Nanobody variants against a MurR/RpiR family regulator

An arginine on a helix of the target, a MurR/RpiR family transcriptional regulator from Bacillota, sits between the nanobody's CDR1 and CDR2, meeting both hydrophobic and acidic side chains. Nearby, CDR3 covers a target lysine and the following loop. All structures and binding changes here are computed, with no measurement behind them.

Target sequence: MQIIKTSVIENIKHNFEELFPAEKKTAQYILDHLEEVTLLNISQLAKKAHASEASIVRMAKHLGYNGFFQMRLLLSNDVA

Starting nanobody: EVQLVESGGGVVQPGGSLRLSCAASGFTSDILVMYWYRQAAGIERELIASISDEGDEKYVDSVKGRFTISRDNSENTMYLQMNSLRAEDTGLYYCAADRLGDEYETLEYWGQGTLVTVSS

Predicted complex (target, then binder):
């Protein structure tokens, strides 16, 4: 059981090197565009990060979230 | 709705080879990642290799250069080629998979495991 007590930002930084290459593309985009990403749906994020929706979901799972929606919600809390 | 069935386990001597298979059946479109885990007696199950739907592979250090993960996307079958086996590789080997679920969430599935014994 993973307890998600760290921010999404810190979680990405801590786990960055363990992500697959396609996942790193989205992870880096999020770090560079924090507030924007909280306003994007998954299709928009995929286009902007030059990644697939599948890779975004994989990244969220590998960071310990159950999917894209939970990750974005928590990111919104972190940047608010 | 997804079933994972491992096969290929057995008894081998040190230095030998085995090839494990994991066949996925049921609703197998949208499998995102497949994994091999192993569990030695008295130890927590450990991830040893993974392969994404885009073909990216990762390995733990203890198996790099000896094990190769691969995936046949057309049959949703994953393989683990295990070479240069050591006694430390003895354990129950599990296949696992993450599938895309509703609302961009993931669903986890696990096989029952296949036993690998490396003994002289």
């Amino acid at each position: 059981m993973q307890i998600i007590k760290t921010s999404v930002i810190e979680n990405i930084k801590h786990n960055f090197e363990e992500l697959f290459p396609a996942e790193k593309k989205t992870a880096q985009y999020i770090l560079d565009h924090l507030e924007e990403v909280t306003l994007l749906n998954i299709s928009q994020l995929a286009k902007k990060a030059h990644a697939s929706e599948a890779s975004i979901v994989r990244m969220a799972k590998h960071l310990g979230y159950n999917g894209f929606f939970q990750m974005r919600l928590l990111l919104s809390n972190d940047v608010a | 709705e997804v079933q994972l069935v491992e096969s290929g386990g057995g008894v081998v001597q040190p230095g030998g080879s085995l090839r494990l298979s994991c066949a996925a059946s049921g609703f197998t479109s949208d499998i995102l990642v497949m994994y091999w885990y192993r569990q030695a007696a008295g130890i927590e199950r450990e991830l040893i290799a993974s392969i994404s739907d885009e073909g990216d592979e990762k390995y733990v250090d203890s198996v790099k250069g000896r094990f190769t993960i691969s995936r046949d996307n057309s049959e949703n079958t994953m393989y683990l080629q295990m070479n240069s086996l050591r006694a430390e590789d003895t354990g129950l080997y599990y296949c696992a998979a993450d599938r895309l679920g509703d609302e961009y969430e993931t669903l986890e599935y696990w096989g029952q495991g296949t036993l690998v014994t490396v003994s002289s």

Numbering is sequential along each chain, with no antibody scheme. Every change is made in the binder, on the running best, initially the starting nanobody.

The first variant combines L32->D and D56->E. L32, in CDR1, rests on target A54, V57 and R58, and D56, in CDR2, on target F20 and P21. Predicted affinity falls sharply, and no reliable pose emerges. Burying a carboxylate at 32 is a plausible cost, though either change could be responsible.

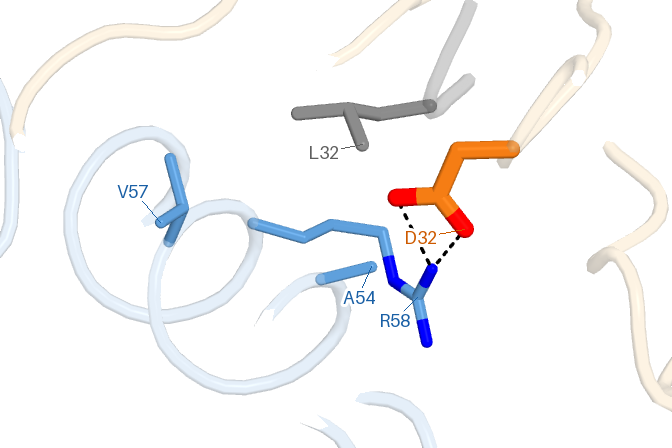
L32->D, with the old side chain gray, the new one orange, and target A54, V57 and R58 blue. Each close-up shows one of several predicted models, with close polar atoms joined by dashes; only those that persist from model to model count as bonds in the text.

L32->R comes with V33->I, changing the same leucine and its neighbour, which lies against target F20 and R58. The variant ranks far worse, and its placement is uncertain. An arginine at 32 may be repelled by target R58, and isoleucine may crowd it.

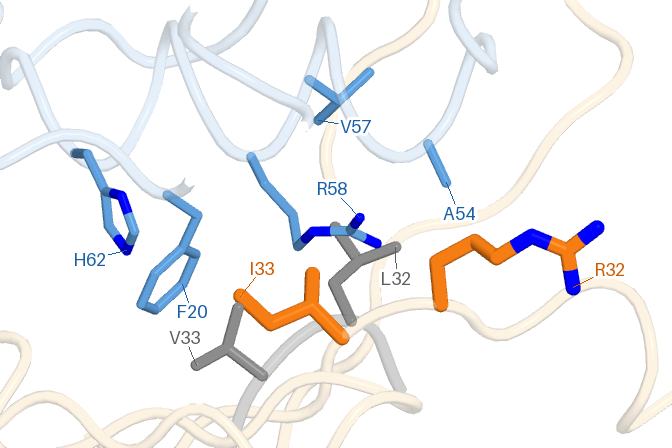
L32->R and V33->I beside target F20, A54, V57 and R58.

K58->R and E105->Y alter a CDR2 lysine touching target E18 and F20 and a CDR3 glutamate touching target N66. The modelled interaction gets much weaker, with no dependable pose. Arginine keeps the lysine's charge, and the contacts do not explain the loss.

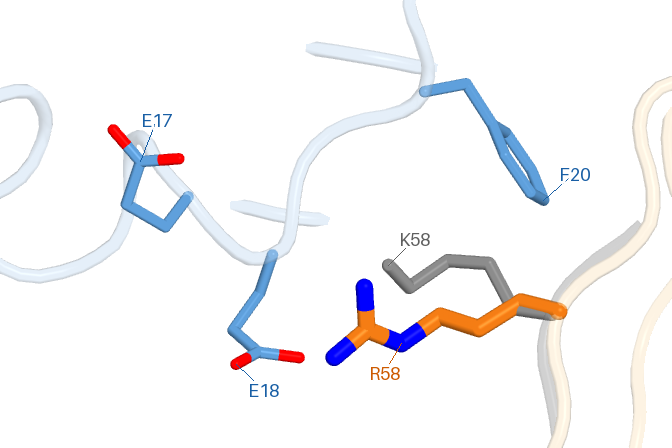
Binder K58->R, overlaid on the earlier pose, near target E17, E18 and F20.

E54->I replaces a CDR2 glutamate that hydrogen-bonds to target S52 and forms a salt bridge with target R58. This variant is predicted to bind far more weakly and cannot be placed reliably. Isoleucine can make neither polar interaction, which probably accounts for the drop.

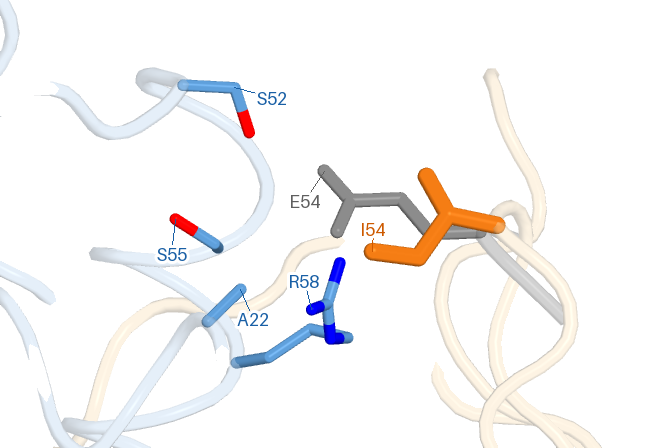
E54->I, overlaid on the earlier pose, near target S52 and R58.

L32->F puts an aromatic ring where leucine meets target A54, V57 and R58. The predicted effect is strongly negative, leaving no clear binding mode. Hydrophobicity alone seems insufficient here: the patch probably fits a branched leucine better than a larger, flat ring.

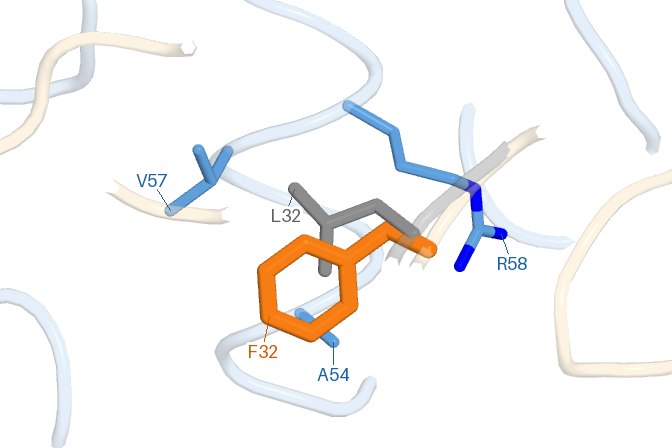
L32->F, overlaid on the earlier pose, against target A54, V57 and R58.

Y35->Q and E105->Y change the hydrogen-bond partner of target H62 and the glutamate beside target N66. The pair ranks far worse, without a trustworthy pose. Glutamine may not reach the histidine, but E105->Y has now appeared in two losses and is also suspect.

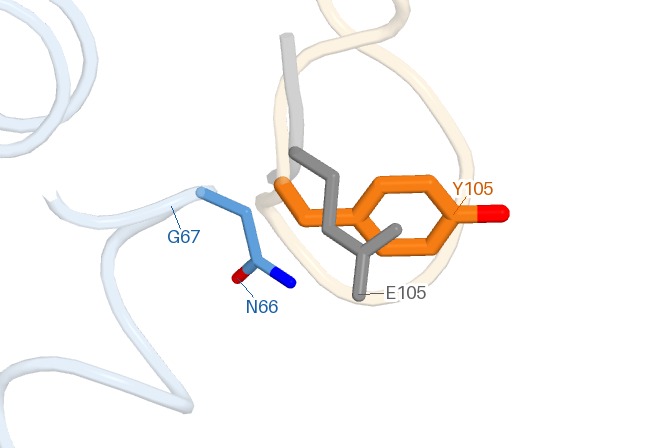
E105->Y beside target N66 and G67.

D56->L and D98->Y replace two aspartates, one against target F20 and P21, the other in CDR3, salt-bridged to target K61. Predicted affinity falls steeply, and the complex is poorly defined. Losing the charge pair is a likely contributor, although the changes are not separated.

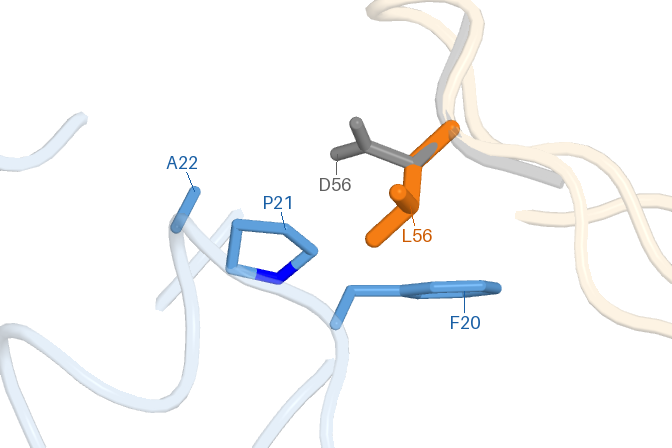
D56->L, overlaid on the earlier pose, near target F20, P21 and A22.

R99->E and E105->R reverse two CDR3 charges. R99 has no persistent target contact, while E105 lies on target N66. The variant ranks better and becomes the running best. R105 still rests on N66, E99 makes no lasting contact, and binder Y104 loses its hydrogen bond to target E53. These contacts do not explain the gain, which cannot be assigned to either change.

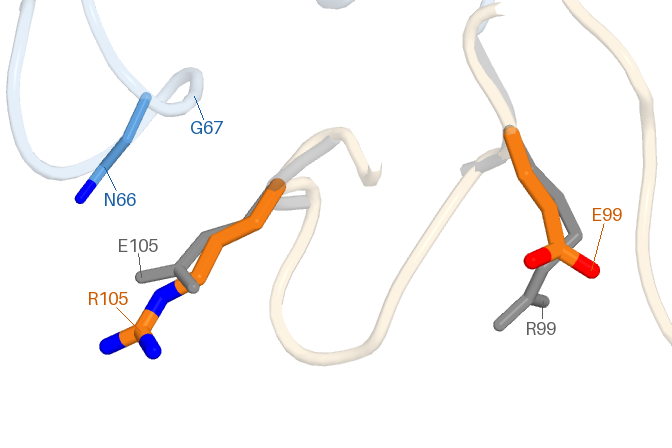
R99->E and E105->R, with target N66 and G67.

Y35->W and D98->Y enlarge the residues that pair with target H62 and K61, respectively. The modelled interaction becomes far weaker, and no convincing pose remains. Added bulk and lost polar partners could both matter, and both variants that remove the charge at 98 have fared badly.

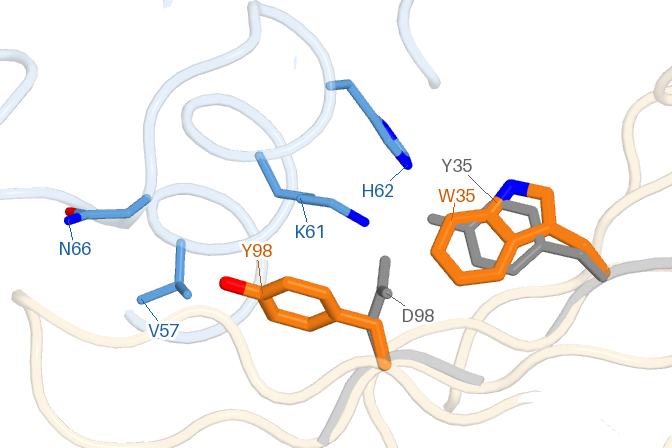
Y35->W and D98->Y, overlaid on the earlier pose, near target K61 and H62.

D53->L replaces the other CDR2 acid salt-bridged to target R58. Predicted affinity is essentially unchanged, so the running best keeps D53. The leucine only grazes target A54 and R58, while the backbone of binder L32 gains a hydrogen bond to that arginine. This may offset the lost bridge, which seems more dispensable than the one from E54.

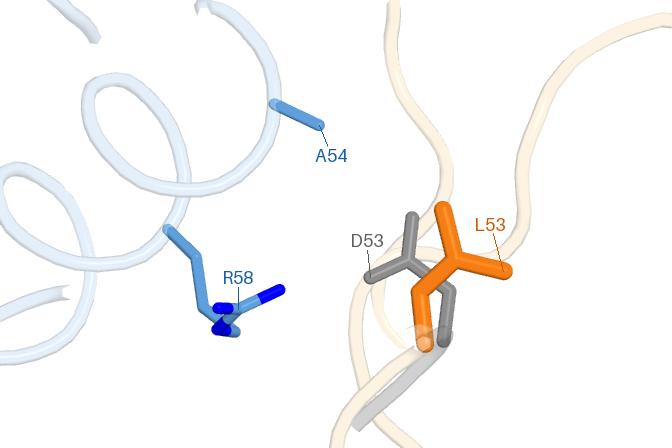
D53->L beside target A54 and R58.

D30->I changes a CDR1 residue with no steady partner, and T106->S trims a CDR3 residue that leans on target K61 and shares a backbone hydrogen bond with target N66. The variant is predicted to bind more tightly, and both changes are carried forward. S106 keeps both interactions and I30 gains no regular contact, so the source of the improvement is unclear.

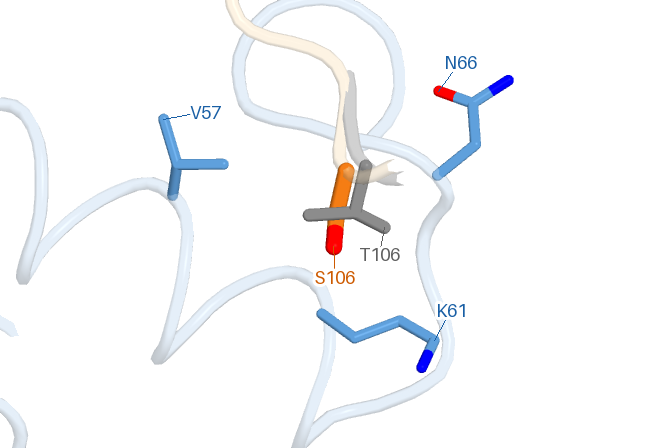
T106->S with target V57, K61 and N66.

E54->D shortens the acid paired with target R58. Alongside it, Y104->G removes a CDR3 ring lying on target I42, V57 and F69, at a residue whose backbone bonds to that of target F68. Predicted affinity falls a long way, with no reliable placement. Glycine probably gives up the packing and loosens the loop, while aspartate may reach the arginine less well.

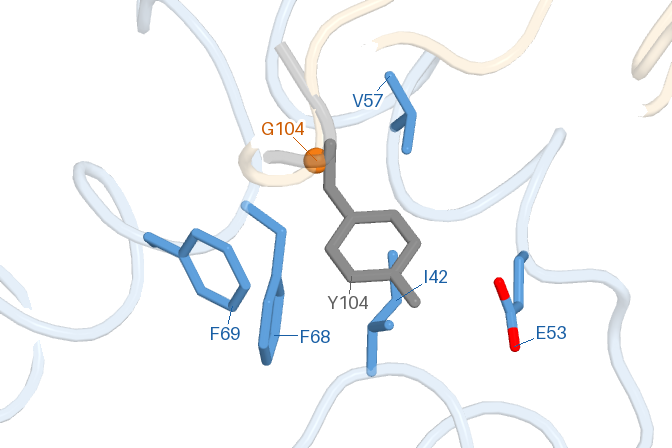
Y104->G among target I42, V57, F68 and F69.

V33->S and E54->Q put a hydroxyl where valine touches target F20 and R58, and an amide where glutamate pairs with that arginine. This ranks far worse, and the pose is unresolved. Glutamine keeps roughly the shape without the charge, so a lost salt bridge is a reasonable explanation, though serine may contribute.

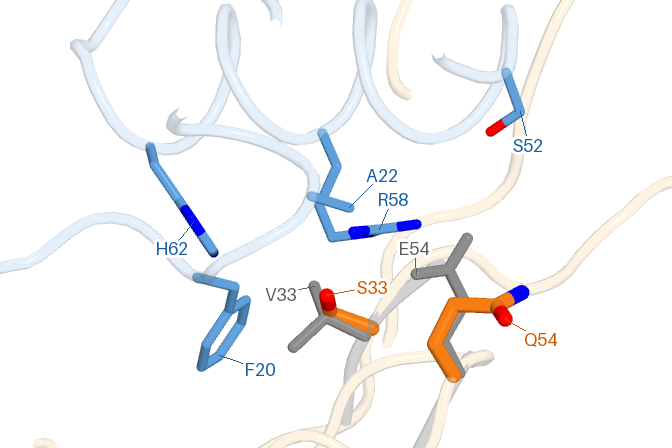
V33->S and E54->Q near target F20, S52 and R58.

V33->A, on its own, shrinks that valine against target F20 and R58. Predicted affinity rises, and alanine joins the running best. A33 only brushes target R58, so the gain comes with less contact, perhaps because the arginine has more room to settle among its other partners. Serine is small too, but it is polar and came with a change at 54.

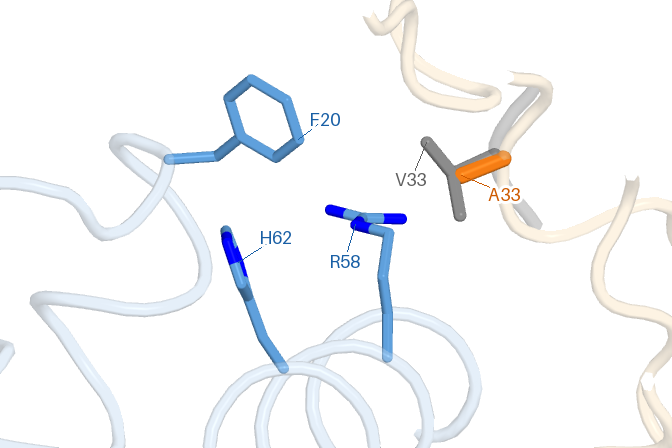
V33->A beside target F20, R58 and H62.

D56->L and K58->W change the CDR2 aspartate on target F20 and P21 and the lysine now lying along target E18, L19 and F20. The predicted effect is heavily negative, and the binder has no well-defined position. Despite the phenylalanine, this edge of the site may prefer polar partners, or tryptophan may simply be too large.

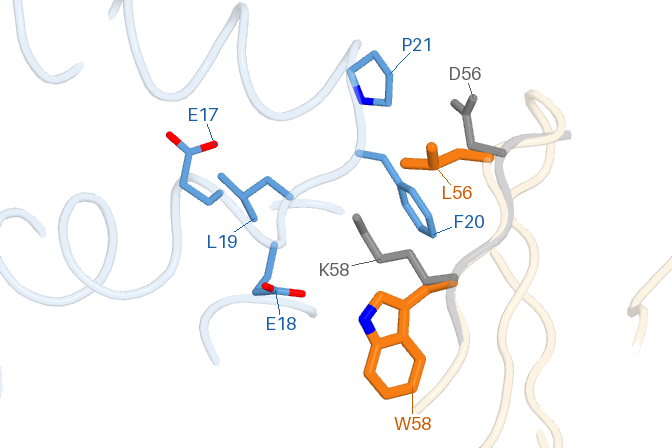
D56->L and K58->W, overlaid on the earlier pose, along target E18, L19, F20 and P21.

L32->K and R105->N replace the leucine on target A54, V57 and R58 and the arginine on target N66. The variant is predicted to bind much more weakly and lacks a credible pose. A charge on that largely nonpolar patch is again a likely cost, though the effect of asparagine is unknown.

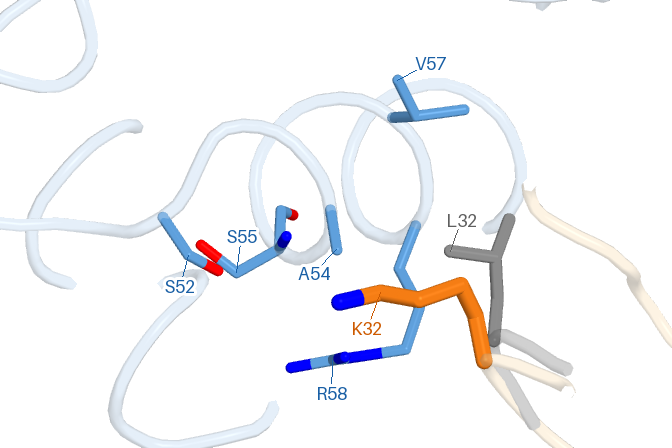
L32->K, overlaid on the earlier pose, near target A54, V57 and R58.

L32->Y and D56->F put rings in place of the same leucine and of the aspartate touching target F20 and P21. The combination ranks far worse, with its geometry uncertain. Tyrosine plausibly fits as poorly as phenylalanine at 32, which leaves the change at 56 hard to judge.

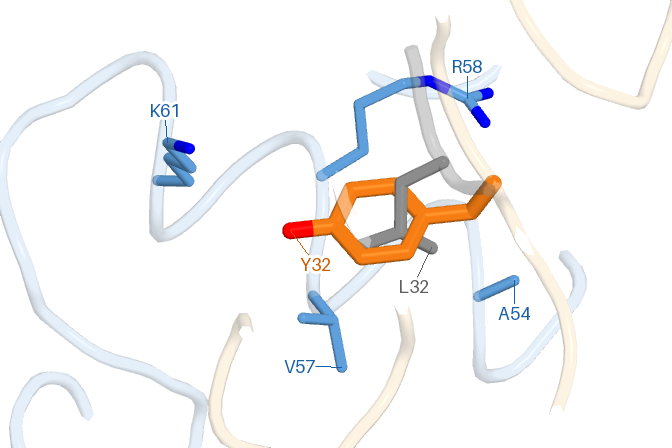
L32->Y beside target A54, V57, R58 and K61.

The best design overall carries D30->I, V33->A, R99->E, E105->R and T106->S. It ranks far better than the start, and its interface is predicted with confidence.

Final nanobody: EVQLVESGGGVVQPGGSLRLSCAASGFTSIILAMYWYRQAAGIERELIASISDEGDEKYVDSVKGRFTISRDNSENTMYLQMNSLRAEDTGLYYCAADELGDEYRSLEYWGQGTLVTVSS

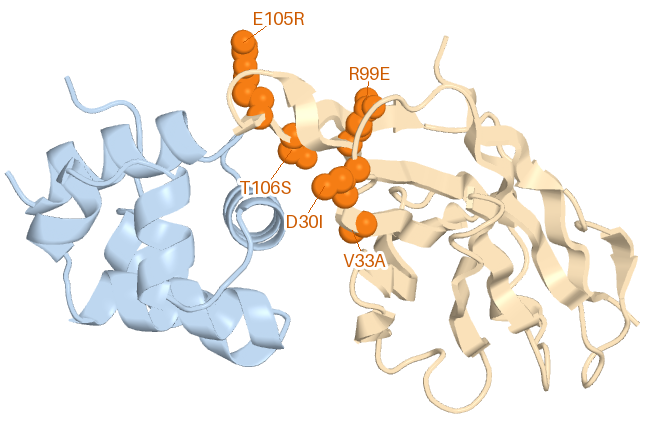
The final complex, with the target pale blue, the binder pale orange, and side chains that differ from the start as orange spheres.

The predictions favor a binder that surrounds target R58 without crowding it: leucine at 32, glutamate at 54 for the salt bridge, and a small alanine at 33. Single changes support each of these, whereas the acid at 53 can give way to leucine with little predicted effect.

Elsewhere the evidence comes from contacts and paired changes, so it is less firm. The favored design meets target K61 with acids at 98 and 108, and covers the hydrophobic surface around target V57 with L100 and Y104. Backbone hydrogen bonds from binder 104 and 106 hold the target loop at F68 and N66, with binder R105 alongside, while binder D56 and K58 lie by target F20. The predictions argue against rings or charges at 32, against giving up the glutamate at 54, and, more tentatively, against stripping the ring from 104 or putting large hydrophobic side chains at binder 56, 58 and 98.